# A minibinder on the strand edge of a putative esterase

The starting design was a 65-residue minibinder that sat against a putative esterase from Eubacteriales, pairing with an exposed strand and covering a neighbouring helix.

Target sequence: MIHETTLRARYGETDQMGIIYHPNYYVYFEIGRTEFLREMGGMSYKDMEDAGIMLPIVETHCRYRIPARYDDCLIVKTGIKDMTVARISFSYQLVRAEDGEILAEGETVSAFTNKEGRPVNLKKFNPEIYDKLFSFKTKAV

Starting binder sequence: RPPRPLKAVLEAESGEIVRIEMDNIELWSKEHLENNLAYVRRRGLEDPVFQALAEFFEEAIEELS

Predicted complex (target, then binder):
Amino acid sequence: MIHETTLRARYGETDQMGIIYHPNYYVYFEIGRTEFLREMGGMSYKDMEDAGIMLPIVETHCRYRIPARYDDCLIVKTGIKDMTVARISFSYQLVRAEDGEILAEGETVSAFTNKEGRPVNLKKFNPEIYDKLFSFKTKAV
Amino acid sequence: RPPRPLKAVLEAESGEIVRIEMDNIELWSKEHLENNLAYVRRRGLEDPVFQALAEFFEEAIEELS
């Protein structure tokens, strides 16, 4: 399952040369991940937290290809790359909508924890949420 | 001249492991890295990812020194 989120790069997100500051790519990935969960899972981060499940980031990856610039219309393509009982990985592709160019590719890995920050086995802790997220995992072709 | 794009991996010291990998860093001058570090600091965020990005930029700037 791949979700597409559309956003526009804003002036405050660019340096004096008109290039998007690097930290904003991770904000774009977060937006895409959040919308993936809301649209595909019917659950926000708030809903996950209300169920006692936290999703701290433990790894981030970004591969740049072409700099994003002020006023670009961006599509964040987001999917679940992999999932275990302890962790979930999302994959991202940042695309410029006007010409279809791939500007960046990324991945995040989150751990499943309780509200105290202690690791949980999600399949044991909340099997309904686990099974739902697992059903959206991107399959190799 | 920088001889190659680098893949840099940083694991944060905060007791959380945040691994950052970047390709194509040769397109970034020391000035661009300094601007990105300043941006992260201006955001003043308690976000562990932004804290790890600040460490990443600090180390990358040091390597170019």

All structures and binding outcomes here were computed, and none was checked by experiment.

R19 and E21, on the binder's second strand, formed backbone hydrogen bonds along target V58, T60 and C62. In the following loop, binder D23 made a salt bridge with target R63, while W28 lay against target H22 and Y64. The binder's helices gathered Y39, V40, F50, L53 and F57 around target P23, and binder N36 hydrogen-bonded to the backbone of target H22.

Each round made replacements in the binder and was compared with the baseline, the best design up to then.

## The paired strand

In round 1, the R19F/E21D/R42W/F50V variant was predicted to bind less tightly than the baseline. Besides the strand pairing through R19 and E21, binder R42 had hydrogen-bonded to target Y21, and F50 had covered target P23 and V27. The variant had no reliable pose, so its contacts could not be read, and no one replacement could be blamed.

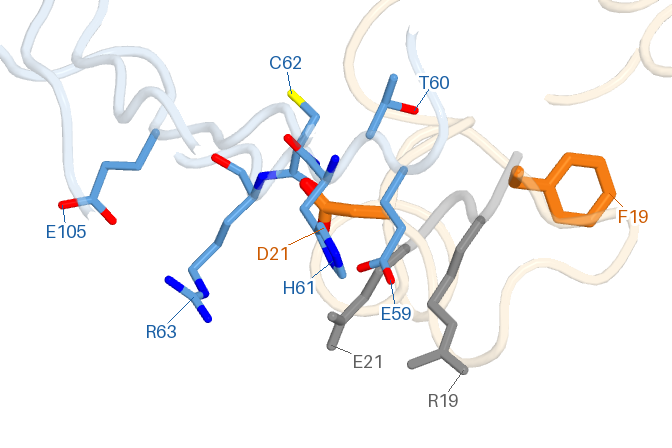
R19F and E21D by target E59 to R63, overlaid on the earlier pose, with old side chains gray, new ones orange and target residues blue. These views use one predicted model apiece and draw its polar contacts as dashes; some don't hold up in repeat predictions, and the text doesn't count them.

Round 2 tested E21D alone, which impaired predicted binding. The glutamate had rested against target H61 while its backbone paired with T60 and C62. The variant's placement was uncertain, but aspartate keeps the charge and is a methylene shorter, so reach or its poorer fit to strands may have mattered.

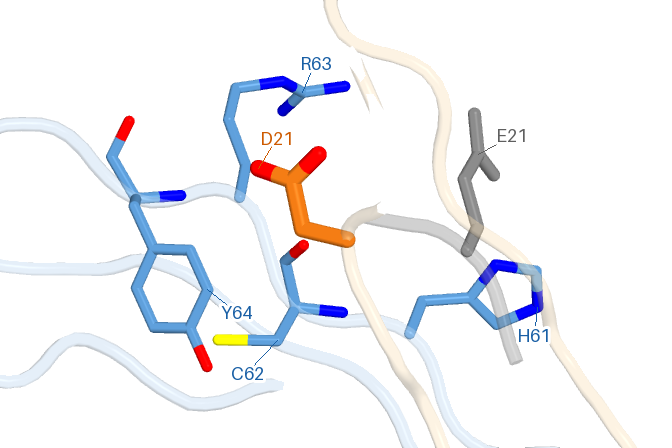
E21D beside target H61 to Y64, overlaid on the earlier pose.

## The helical face and its neighbours

In round 3, with V18I/N35L/L53F/F57R, the modelled association was weaker than the baseline's. Binder V18 and N35 had only grazed the target, whereas L53 had lain on target P23 and Y26, and F57 on P23. No dependable pose emerged. Added bulk and charge may have suited this nonpolar patch poorly.

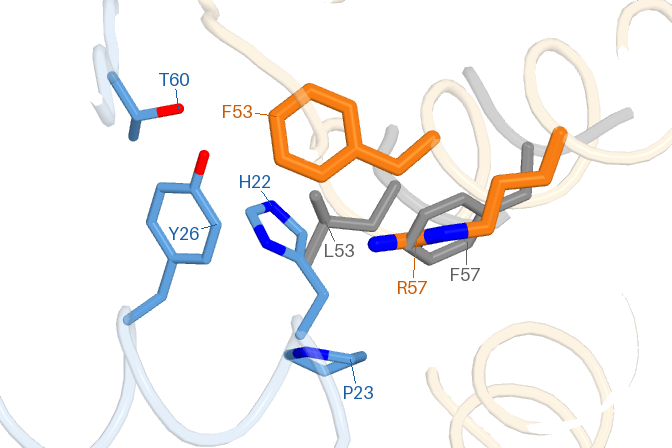
L53F and F57R near target H22, P23, Y26 and T60, overlaid on the earlier pose.

The E16M/W28Y/L33F/V49I variant of round 4 was predicted to bind far more tightly and became the baseline. Binder E16 had made no lasting contact, but methionine, flexible and nonpolar, settled on target I57 and V58. Binder Y28 kept target H22 and exchanged Y64 for P67, while I49 kept target Y26 and exchanged I57 for T60. Position 33 had no stable contact before or after.

The pose also shifted. Binder I17 now paired with target V58 and T60, while R19 lost its bond to V58 and E21 its bond to T60. The gain may have owed something to this new strand register, but it could not be assigned to one replacement.

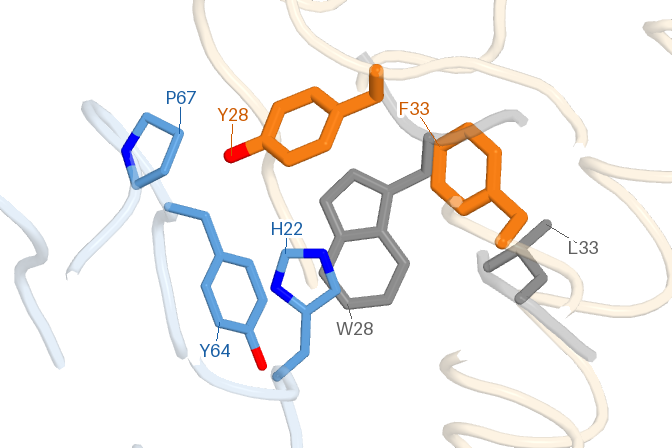
W28Y and L33F with target H22, Y64 and P67.

In round 5, V40F severely impaired predicted binding. The valine had fitted against target P23, and the variant found no convincing pose. A phenyl ring was probably too large for a space shared with several other binder side chains.

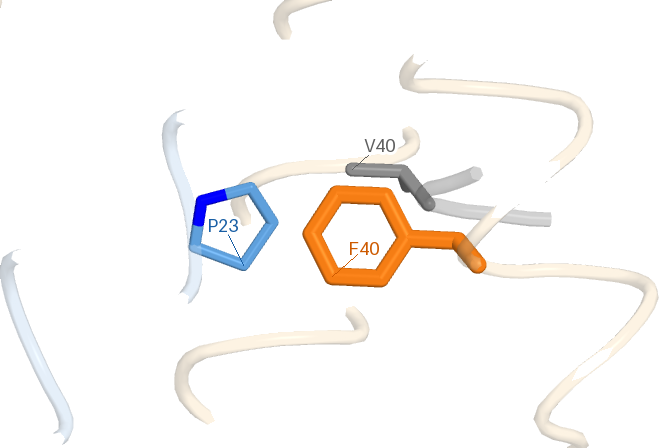
V40F beside target P23.

With R42K/F57S in round 6, the computed association was far weaker. Binder R42 had only brushed target Y21, and F57 had by now come to rest on target H22. Neither new residue held a contact. The pose moved, with binder R19 taking target V58 back from I17. Loss of the aromatic ring was a plausible cause, though it was not tested separately.

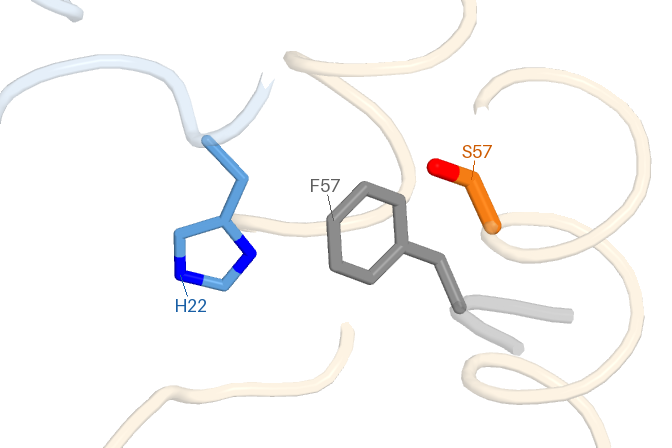
F57S beside target H22.

The R43Q variant of round 7 was predicted to bind far less tightly and could not be placed with confidence. The replacement removed a positive charge, but the arginine had scarcely touched target N24, so its contacts did not explain so large an effect.

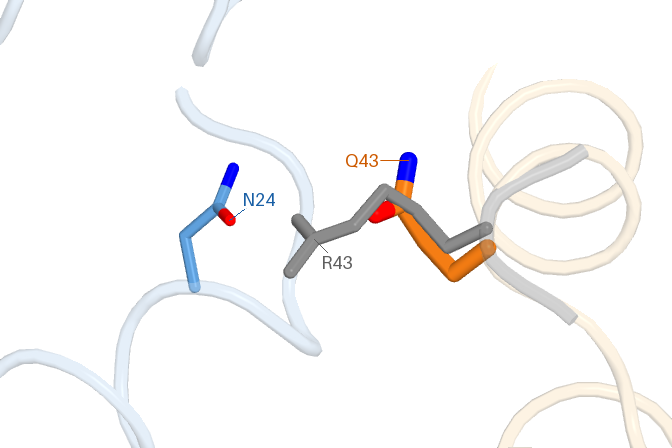
R43Q near target N24, overlaid on the earlier pose.

## The loop and the adjoining contacts

In round 8, E26D greatly improved predicted binding and was carried forward. Neither acid held a contact with the target. Elsewhere, binder N24 lost a hydrogen bond to the backbone of target R65, and binder N36 stopped packing against target H22. These losses did not account for the gain, although aspartate, common in turns, may have favored a useful loop shape.

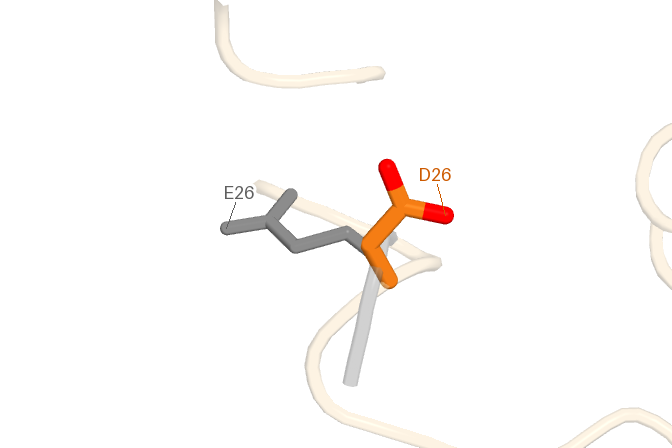
E26D, with no target residue close enough to be drawn.

With I20T/N36I/R42K/I49F in round 9, the modelled association was far weaker than the new baseline's. Binder I20 had lain on target Y64, I49 on target Y26, and R42 at the fringe of target Y21. Binder N36 had packed on Y21 and bonded to the backbone of target H22, which an isoleucine side chain cannot do. Without a trustworthy pose, the individual effects remained unknown.

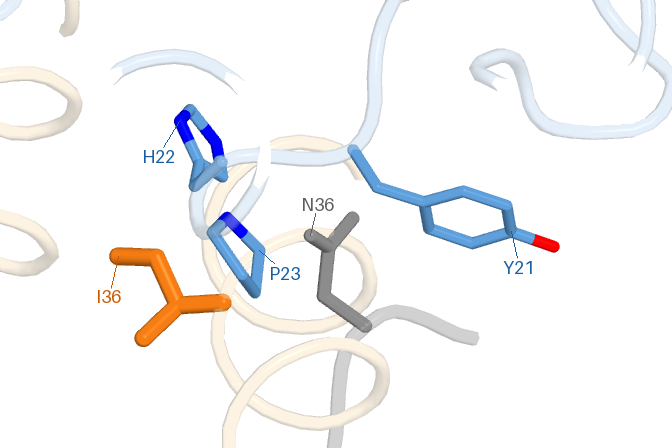
N36I near target Y21, H22 and P23, overlaid on the earlier pose.

The E21D/N36Y/I49F/F50E variant of round 10 was predicted to bind far less tightly. Binder D21 kept the glutamate's backbone pairing, now with target C62 and Y64, and its hydrogen bond to H61, but no longer packed on that histidine. Binder Y36 stayed on target Y21 and lost the bond to H22. F49 reached target P23 as well as Y26, while E50 put a charge where phenylalanine had covered P23. The lost bond and the acid on a nonpolar surface may both have contributed.

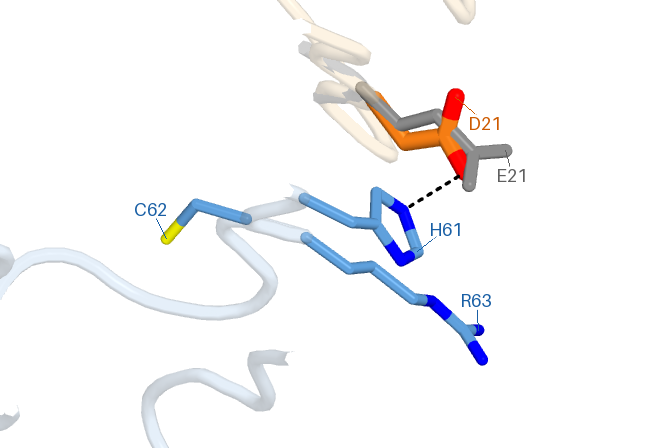
E21D with target H61, C62 and R63.

In round 11, I49V impaired predicted binding. Both side chains lay against target Y26, so isoleucine's extra carbon probably just filled the space better. This reversal suggested that V49I had supplied part of the gain in round 4.

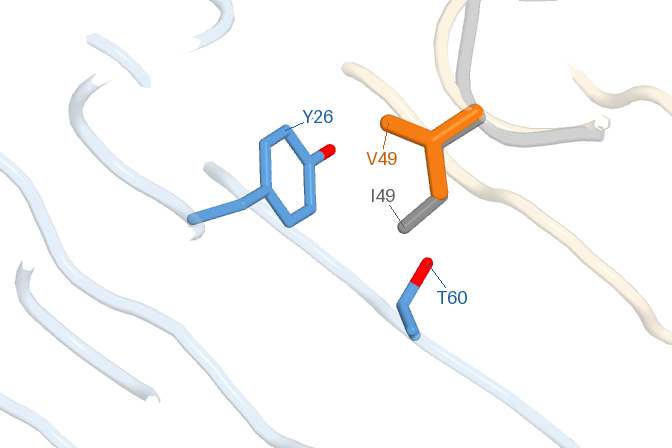
I49V beside target Y26 and T60.

With V18L/E21F in round 12, the computed association was far weaker, and no pose was reliable. Binder V18 had lightly touched target Y26 and T60, while E21 had packed on target H61 and R63 and hydrogen-bonded to H61. Phenylalanine offers no side-chain hydrogen bond and may have suited these polar neighbours poorly, though V18L could also have contributed.

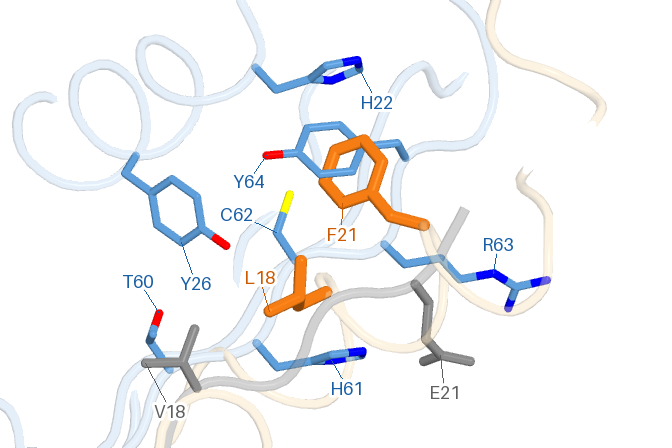
E21F and V18L near target H22, Y26 and T60 to Y64, overlaid on the earlier pose.

The N24D variant of round 13 was predicted to bind far less tightly. Binder position 24 had no persistent contact in either form. Binder E21 gained a salt bridge with target R63, among other new contacts, but L27 left target P67, and H32 lost target D15 and I19. The added charge may have disturbed the loop and the start of the next helix.

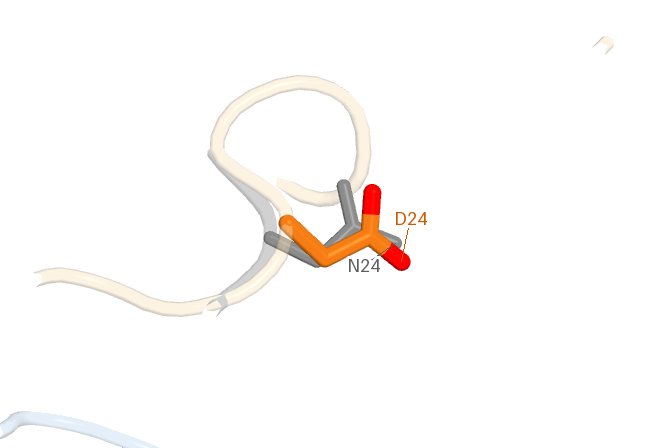
N24D, with no target residue close enough to be drawn.

## The first helix and the outer surface

In round 14, Y28N/N36H sharply impaired predicted binding. The small, polar N28 gave up the tyrosine's contacts with target H22 and P67. Binder H36 hydrogen-bonded to target Y21 instead of the H22 backbone. Binder D23 also lost its salt bridge to target R65, and H32 its bond to target D15, suggesting a wider loosening.

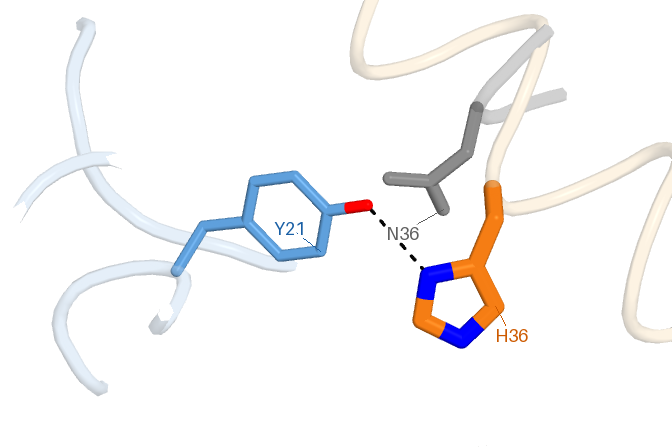
N36H beside target Y21, with the old binder overlaid on the new pose.

With F33I/N36S in round 15, the modelled association was far weaker. Position 33 only skimmed target H22 before and after. Binder S36 kept the bond to the H22 backbone and made further contact with that residue, but left target Y21. The strand slipped toward its starting register, with binder R19 replacing I17 opposite target V58. Keeping the backbone bond at position 36 was evidently not enough in this pair.

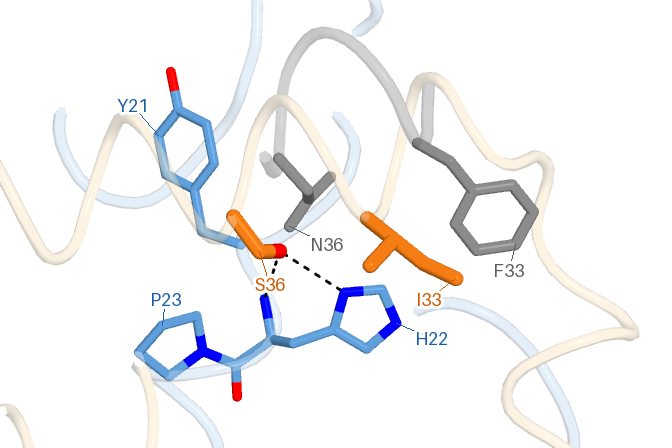
N36S and F33I with target Y21, H22 and P23.

The E11K/E59K variant of round 16 was predicted to bind more tightly and became the baseline. Neither binder position, in the first strand and second helix respectively, held a target contact before or after. Elsewhere, binder Y28 gained contact with target I19, and binder E31 with target M17. The charge reversals presumably acted indirectly, through the binder's fold or longer-range electrostatics.

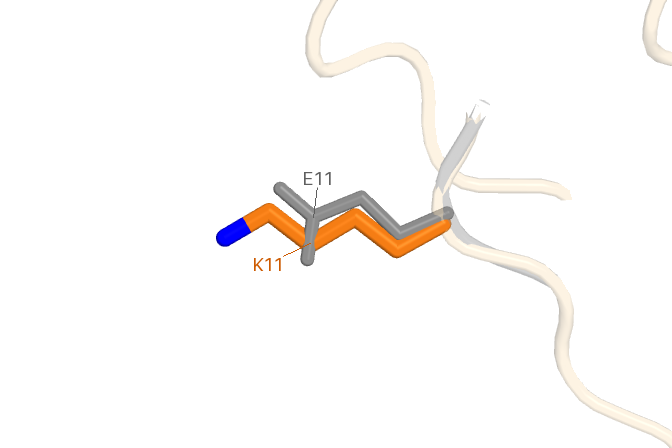
E11K, with no target residue close enough to be drawn.

## The assembled interface

The best design carried E11K/E16M/E26D/W28Y/L33F/V49I/E59K. It had a confidently modelled interface and was predicted to bind far more tightly than the start.

Final binder sequence: RPPRPLKAVLKAESGMIVRIEMDNIDLYSKEHFENNLAYVRRRGLEDPIFQALAEFFEKAIEELS

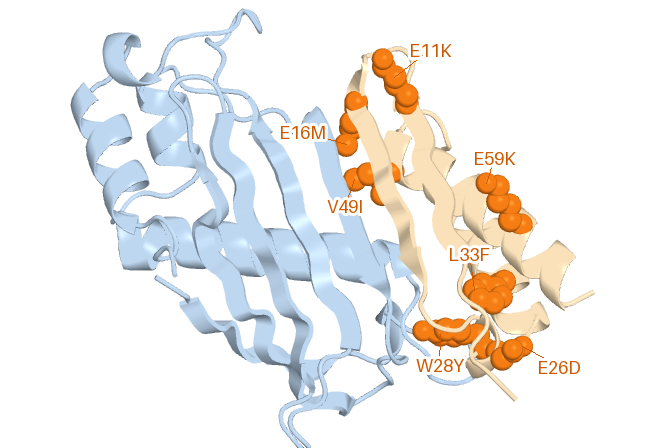
The whole final complex, with the target pale blue, the binder pale orange and side chains that differ from the start as orange spheres.

The predictions favored a binder strand paired along target V58 to Y64 through I17, R19, E21 and D23. Nonpolar M16 covered target I57 and V58, glutamate at binder position 21 reached target H61, and an acid at position 23 met target R63 and R65.

Around target H22, P23 and Y26, they favored closely fitted, largely nonpolar binder side chains: compact V40, isoleucine over valine at 49, L53, and rings at 28, 39, 50 and 57. Binder H32 and N36 supplied polar anchors to target D15 and H22. Every variant that replaced N36 fared far worse, though each carried other replacements too.

The clearest binder replacements to avoid were V40F, R43Q, N24D, E21D and I49V, each unfavorable on its own. The predictions also favored D26 and the K11/K59 pair, so positions that held no contact with the target still deserved attention.